# Side-chain swaps in a nanobody against a Fic family protein

The target is a Fic family protein from *Thomasclavelia ramosa*.

Target sequence: MISGVDLKSAQPWEVDSKIEELLKQWEDSGKTFEDIIKFHAQFENIHPYQDGNGRIGRFIMLKQCVENDLDLILIDDQYSREYKKALYIAQSKKDYTMISDVFKKCQSLLDQKLEFLNETIEYINQNRIEMNKQSM

Starting nanobody, numbered sequentially rather than by an antibody scheme: QVKLQESGGGLVQPGESLTLSCAVSVRYFLLFALGWYRQAPGKQREMVASIFNGGRTNYLDSVKGRFTVSRDNTKNTVKLQMNSLKPEDTAIYYCNAAFSFGLDRTDYWGQGTQVTVSS

Predicted structure:
Amino acid sequence: MISGVDLKSAQPWEVDSKIEELLKQWEDSGKTFEDIIKFHAQFENIHPYQDGNGRIGRFIMLKQCVENDLDLILIDDQYSREYKKALYIAQSKKDYTMISDVFKKCQSLLDQKLEFLNETIEYINQNRIEMNKQSM
Amino acid sequence: QVKLQESGGGLVQPGESLTLSCAVSVRYFLLFALGWYRQAPGKQREMVASIFNGGRTNYLDSVKGRFTVSRDNTKNTVKLQMNSLKPEDTAIYYCNAAFSFGLDRTDYWGQGTQVTVSS
């Protein structure tokens, strides 16, 4: 339920054709960060999976990042409110500036978390090896 | 592109050992669960061994104690050490990398490497 701007979501009978058009547009694109943003905004506006929280659209975005060697975009809870506002602006005004900034913040935060996690996993793996030797 | 490339397969005698290796070309290797599956002629593909980013492993019951899976997060590789090989281990072995969040999952597969244990 979006107030203030009349966003027209696809009708139920239009969803298959809208998704087909979007997928073709993606396939023909350069598959850049900017292309992912445009895809995501359109996909969430069509909302074809009735998932309530946009779970599938966000997973597709992660898959697109993995497959195109881009930094992952994972929406952190601290940016959830900002993301929703940015998504509305992207959909209503075709202005991707705010959503791009949100996604870049999410990418930077995830990179920091993954670097810390990698260091922690290396420590755990070394300790597990040593404990396995002791249990012999 | 996500690329998985297996190596180390071959023909061996029963009781011998092989080491399979898989190079996985991804940016965020740490996020992937990795594994080895096998498919013998006329049979369904089955999980042989898996290893999560924290190091936890799972094994097919028939290979426990003989096979060891490991991962190297620095080299983006996963290995399967196969000891005490038996003719029943003969199959094409496939490297798998799985990317998942919550209920959603996608899998990436290598082309496979043949392991043959003579009978």

All structures and binding effects described here are computed predictions, untested by experiment.

## S100G

Swapping S100 in the nanobody's CDR3 for glycine is expected to give a weaker binder than the starting design, which serves as the template until a mutant improves on it. The serine only grazes the target's F59, yet the mutant cannot be placed reliably on the target. So light a contact does not explain the loss, although glycine may make the loop too flexible to hold its binding shape.

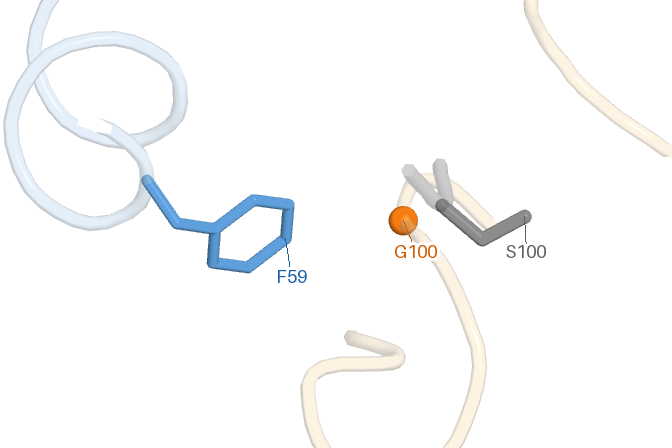
S100G beside the target's F59, with the old side chain in gray, the new residue in orange and the target's residues in blue. Throughout, dashed lines are the polar contacts of just the one model drawn; the discussion ignores those that don't recur across predictions.

## L31E

The CDR1 mutant L31E is expected to be a much weaker binder than the template. Leucine rests against the target's L114, whereas the glutamate version finds no dependable docking position. A likely cause is the cost of drawing a charged group out of water and setting it against a nonpolar helix surface.

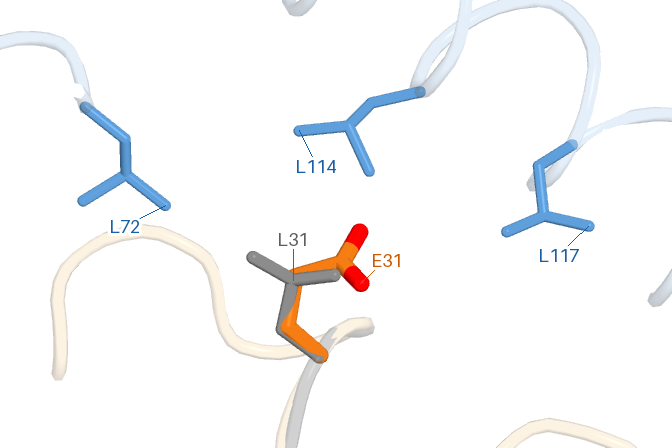
L31E overlaid on the template's pose, with target residues L72, L114 and L117.

## Y28I

A weaker binder is predicted when isoleucine replaces Y28 in CDR1. The tyrosine lies against the target's D71, L72 and L114 and forms hydrogen bonds with D71 and D111, so it suits a patch that is both greasy and acidic. Isoleucine is shorter and has no hydroxyl, and the mutant's placement is uncertain. Hydrophobic character alone appears insufficient here.

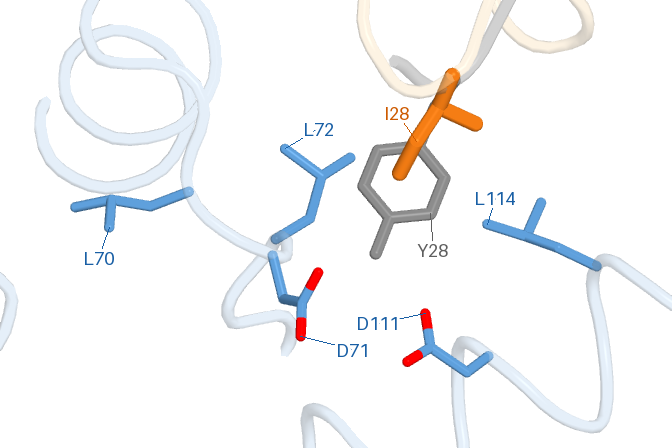
Y28I among target residues L70, D71, L72, D111 and L114.

## Y108F

With phenylalanine in place of Y108, a framework residue just after CDR3, the nanobody is expected to be a far weaker binder. The tyrosine both leans on the target's E67 and hydrogen-bonds to it, while the mutant yields no well-defined complex. Because the swap keeps the ring and removes only the hydroxyl, the bond to E67 is probably an important anchor.

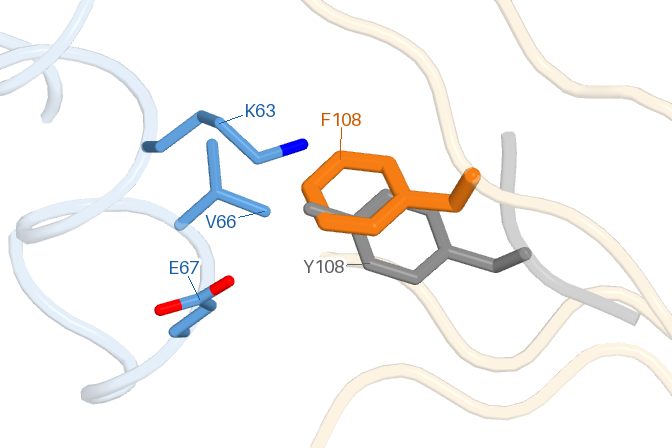
Y108F with the target's K63, V66 and E67.

## D104G

The CDR3 swap D104G leaves predicted binding about the same, and the template is kept. Aspartate forms a salt bridge with the target's R55 and sits against F59. Glycine gives up the bridge and only brushes F59, and the nanobody shifts on the target. Either the charge pair contributes little overall or the new position makes up for its loss.

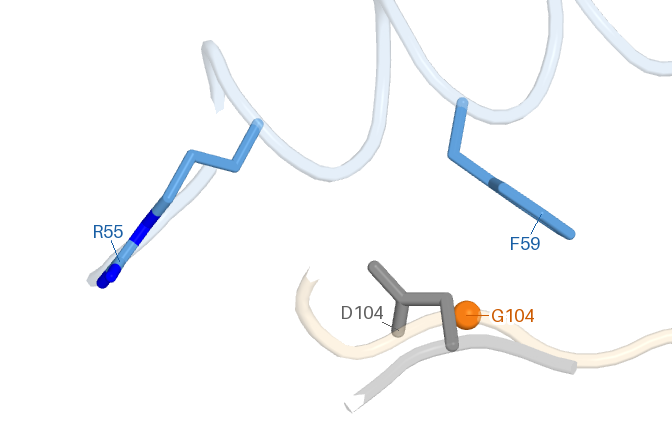
D104G near the target's R55 and F59.

## R105N

Changing R105 in CDR3 to asparagine is expected to produce a much weaker binder. The arginine makes only glancing contact with the target's F59, but without it no convincing binding arrangement emerges. The contacts do not account for so large an effect. Arginine might instead support the loop's conformation or supply a useful positive charge.

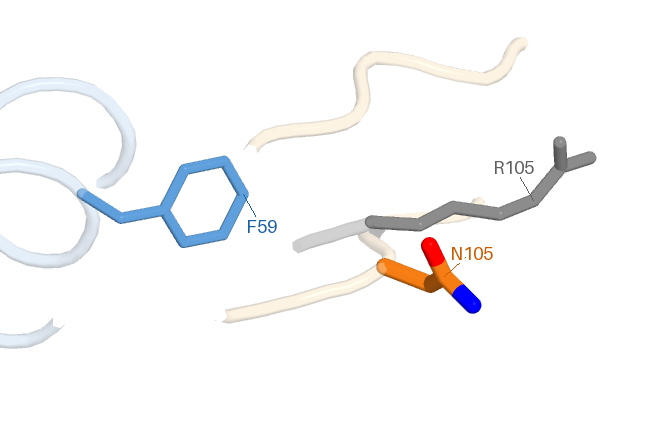
R105N superimposed on the template's pose, next to the target's F59.

## N53W

The CDR2 mutant N53W is expected to bind about as well as the template and is not carried forward. Asparagine scarcely reaches the target's I121, whereas tryptophan settles against L117 and I121 as the nanobody changes position. A large ring is a reasonable partner for these nonpolar side chains, but the rearrangement may cost as much as the added contact gains.

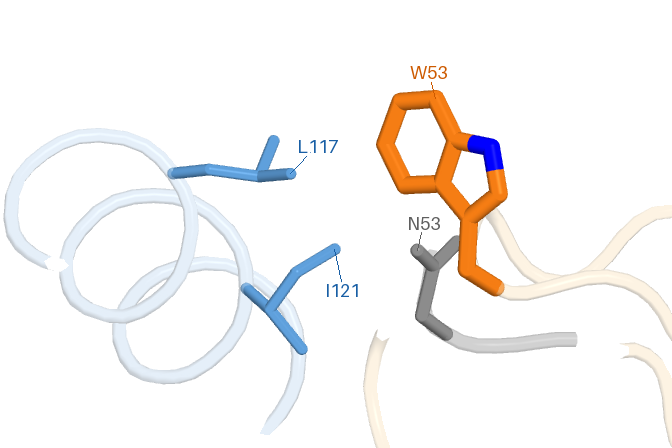
N53W alongside target residues L117 and I121.

## F99Q

A far weaker binder is expected from the CDR3 swap F99Q. Phenylalanine nestles against F59, L62 and V66, a hydrophobic stripe along a target helix. With glutamine, the nanobody has no clear position on the target. The polar amide presumably cannot replace the ring's broad nonpolar surface, and these side chains offer it no hydrogen-bonding partner.

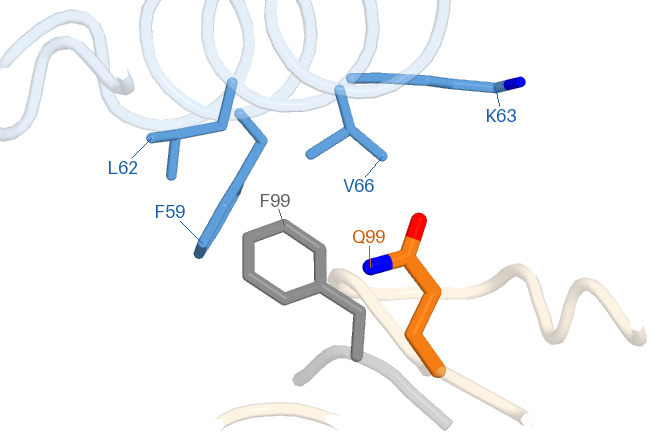
F99Q facing the target's F59, L62, K63 and V66.

## R27T

Threonine in place of R27 in CDR1 is expected to make the nanobody a much weaker binder. Arginine reaches an acidic target loop, where it lies along D69, hydrogen-bonds to that residue's backbone and forms a salt bridge with D71. The mutant's contacts cannot be assigned with confidence. Threonine, short and neutral, probably lacks both the reach and the charge that suit this loop.

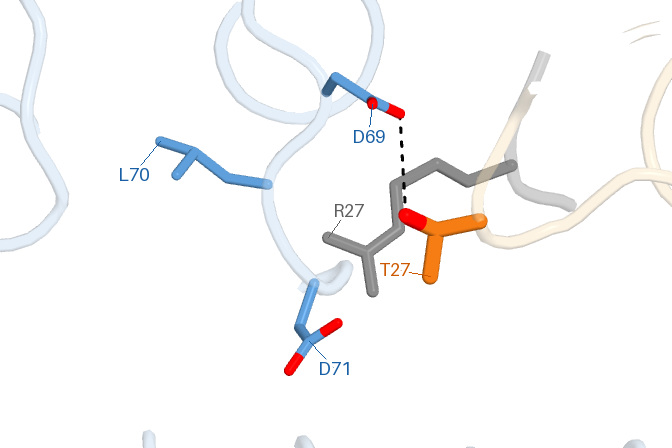
R27T beside target residues D69, L70 and D71.

## Y108R

The framework mutant Y108R is expected to be a weaker binder than the template. It gives up the tyrosine's ring contact and hydrogen bond with the target's E67. Arginine could in principle pair with that glutamate, but the modeled complex is too uncertain to show such a bridge. An opposite charge does not seem to substitute for the tyrosine's fit.

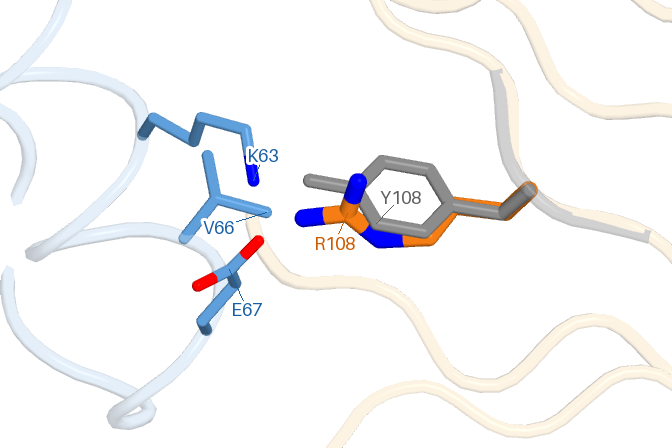
Y108R laid over the template's pose, with the target's K63, V66 and E67.

## Y108K

Lysine at the same framework position is also predicted to give a weaker binder. The tyrosine's hold on the target's E67 is again removed, and no reliable arrangement takes its place. Both basic residues cost less than phenylalanine, perhaps because they can still offer E67 a polar partner. Tyrosine may outperform all three because it presents a hydrogen-bond donor on a rigid ring.

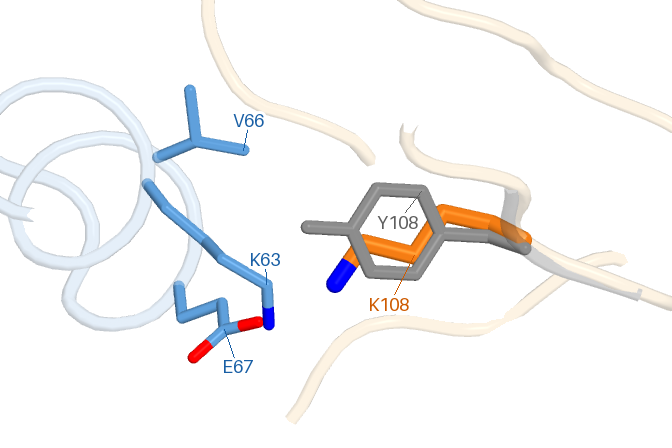
Y108K mapped onto the template's pose, near target residues K63, V66 and E67.

## L30V

Shortening L30 in CDR1 to valine is expected to give a stronger binder, and this mutant becomes the template. Leucine contacts the target's L117, N118 and I121, while valine sits against L114 instead. Elsewhere, the nanobody's V2 comes to rest on the target's V66 and E67, and the nanobody's R27 gains a salt bridge with the target's D69. The smaller side chain may let the neighboring parts of the nanobody seat more closely, so the benefit need not arise from the valine's own contact.

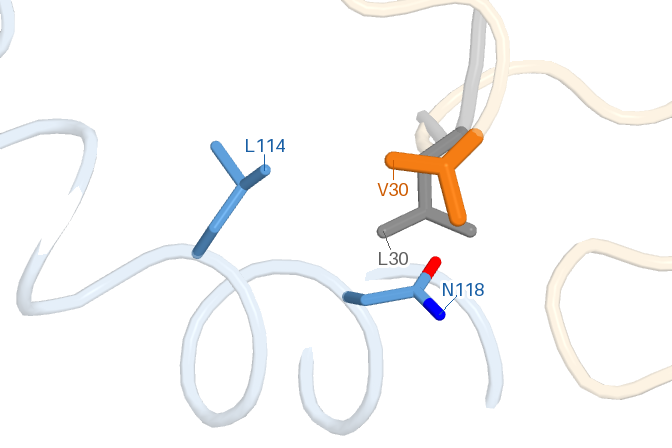
L30V with target residues L114 and N118, the earlier binder overlaid on the new pose.

## F99V

On the template carrying V30, the CDR3 swap F99V is expected to yield a far weaker binder. Here phenylalanine lies against the target's F59, L62 and L72, and the valine mutant cannot be docked with confidence. Valine is nonpolar but probably too short to span this patch. Taken with F99Q, the result suggests that the position needs size as well as hydrophobicity, and possibly the aromatic ring itself.

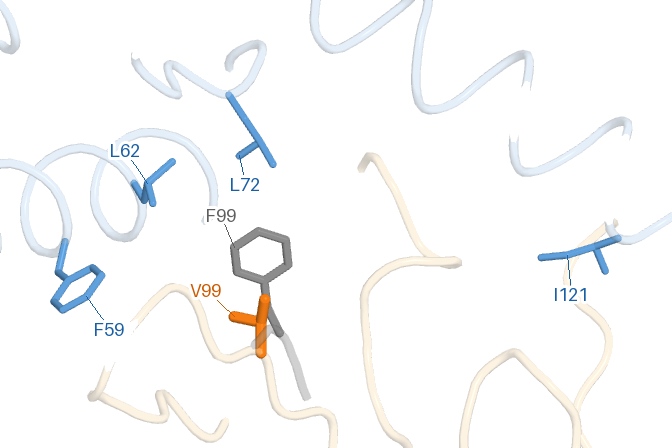
F99V among the target's F59, L62, L72 and I121.

## F52S

The CDR2 mutant F52S is expected to be a stronger binder, so S52 joins V30 in the template. Phenylalanine presses against the target's E122, N125 and Q126, a polar stretch of helix, whereas serine forms a hydrogen bond with E122. The nanobody's N53 loses a hydrogen bond from its own backbone to E122 but gains one to the backbone of the target's N118. The nanobody's R56 also gains a hydrogen bond to the target's Q126. A small hydroxyl side chain plausibly matches this surface better than a bulky ring and leaves its neighbors room to engage.

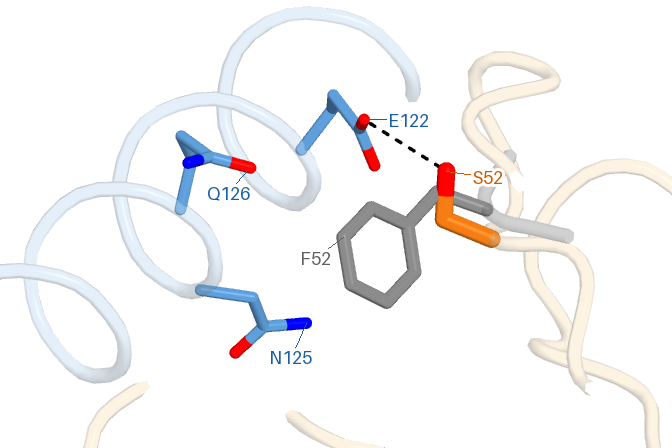
F52S next to target residues E122, N125 and Q126.

## S52P

Swapping that serine for proline is expected to make a weaker binder, and the template keeps S52. The hydrogen bond to the target's E122 disappears, and proline makes no consistent contact of its own. More distant packing is lost as well, between the nanobody's V2, R27 and Y28 and the target's E67, L70 and L110, respectively. Small size alone therefore seems insufficient: proline cannot donate a hydrogen bond, and its constrained backbone may alter how the nanobody sits.

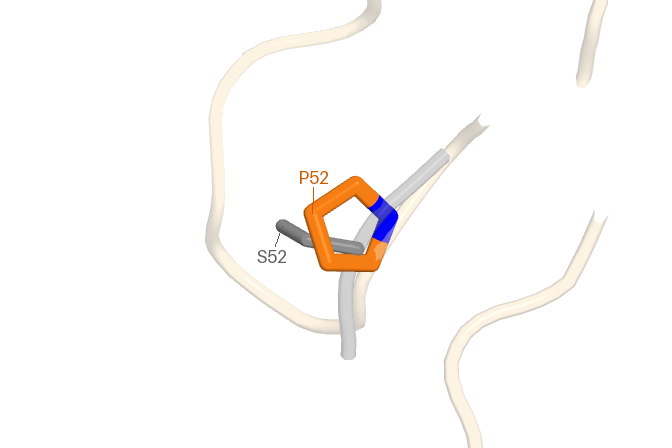
S52P, with the earlier binder superimposed on the new pose.

## The resulting design

The best design in the series carries L30V and F52S. It is expected to be a much stronger binder than the starting nanobody, although its interface is predicted with only moderate confidence.

Final sequence: QVKLQESGGGLVQPGESLTLSCAVSVRYFVLFALGWYRQAPGKQREMVASISNGGRTNYLDSVKGRFTVSRDNTKNTVKLQMNSLKPEDTAIYYCNAAFSFGLDRTDYWGQGTQVTVSS

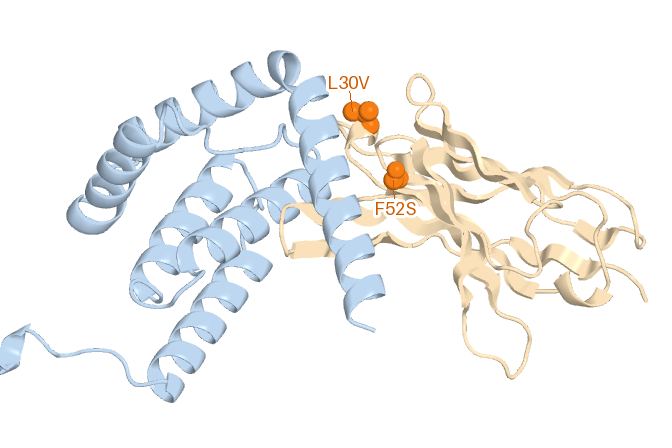
The whole final complex, with the target in pale blue, the nanobody in pale orange and the side chains that differ from the start as orange spheres.

## What the predictions favor

Against the target's nonpolar surfaces, the predictions favor a large hydrophobic ring at nanobody position 99, facing the target's F59, L62 and L72, and a nonpolar residue such as leucine at position 31, facing L114. Position 30 does better with the compact valine than with leucine. The nanobody's F101 also lies across hydrophobic target residues, including F59, L74 and I121, though no swap tests its importance.

The target's acidic residues call for well-placed polar partners. The favored nanobody residues are arginine at 27 for D69 and D71, tyrosine at 28 for D71 and the nearby leucines, tyrosine at 108 for E67, and serine at 52 for E122.

The changes to avoid are a negative charge at 31, a small or polar side chain at 99, a short neutral one at 27, replacement of either of these tyrosines, and phenylalanine or proline at 52. The nanobody's S100 and R105 are best kept even though they hardly meet the target, whereas glycine at 104 and tryptophan at 53 are tolerated without predicted gain. Visible contact alone is thus an imperfect guide to how much a residue matters at this interface.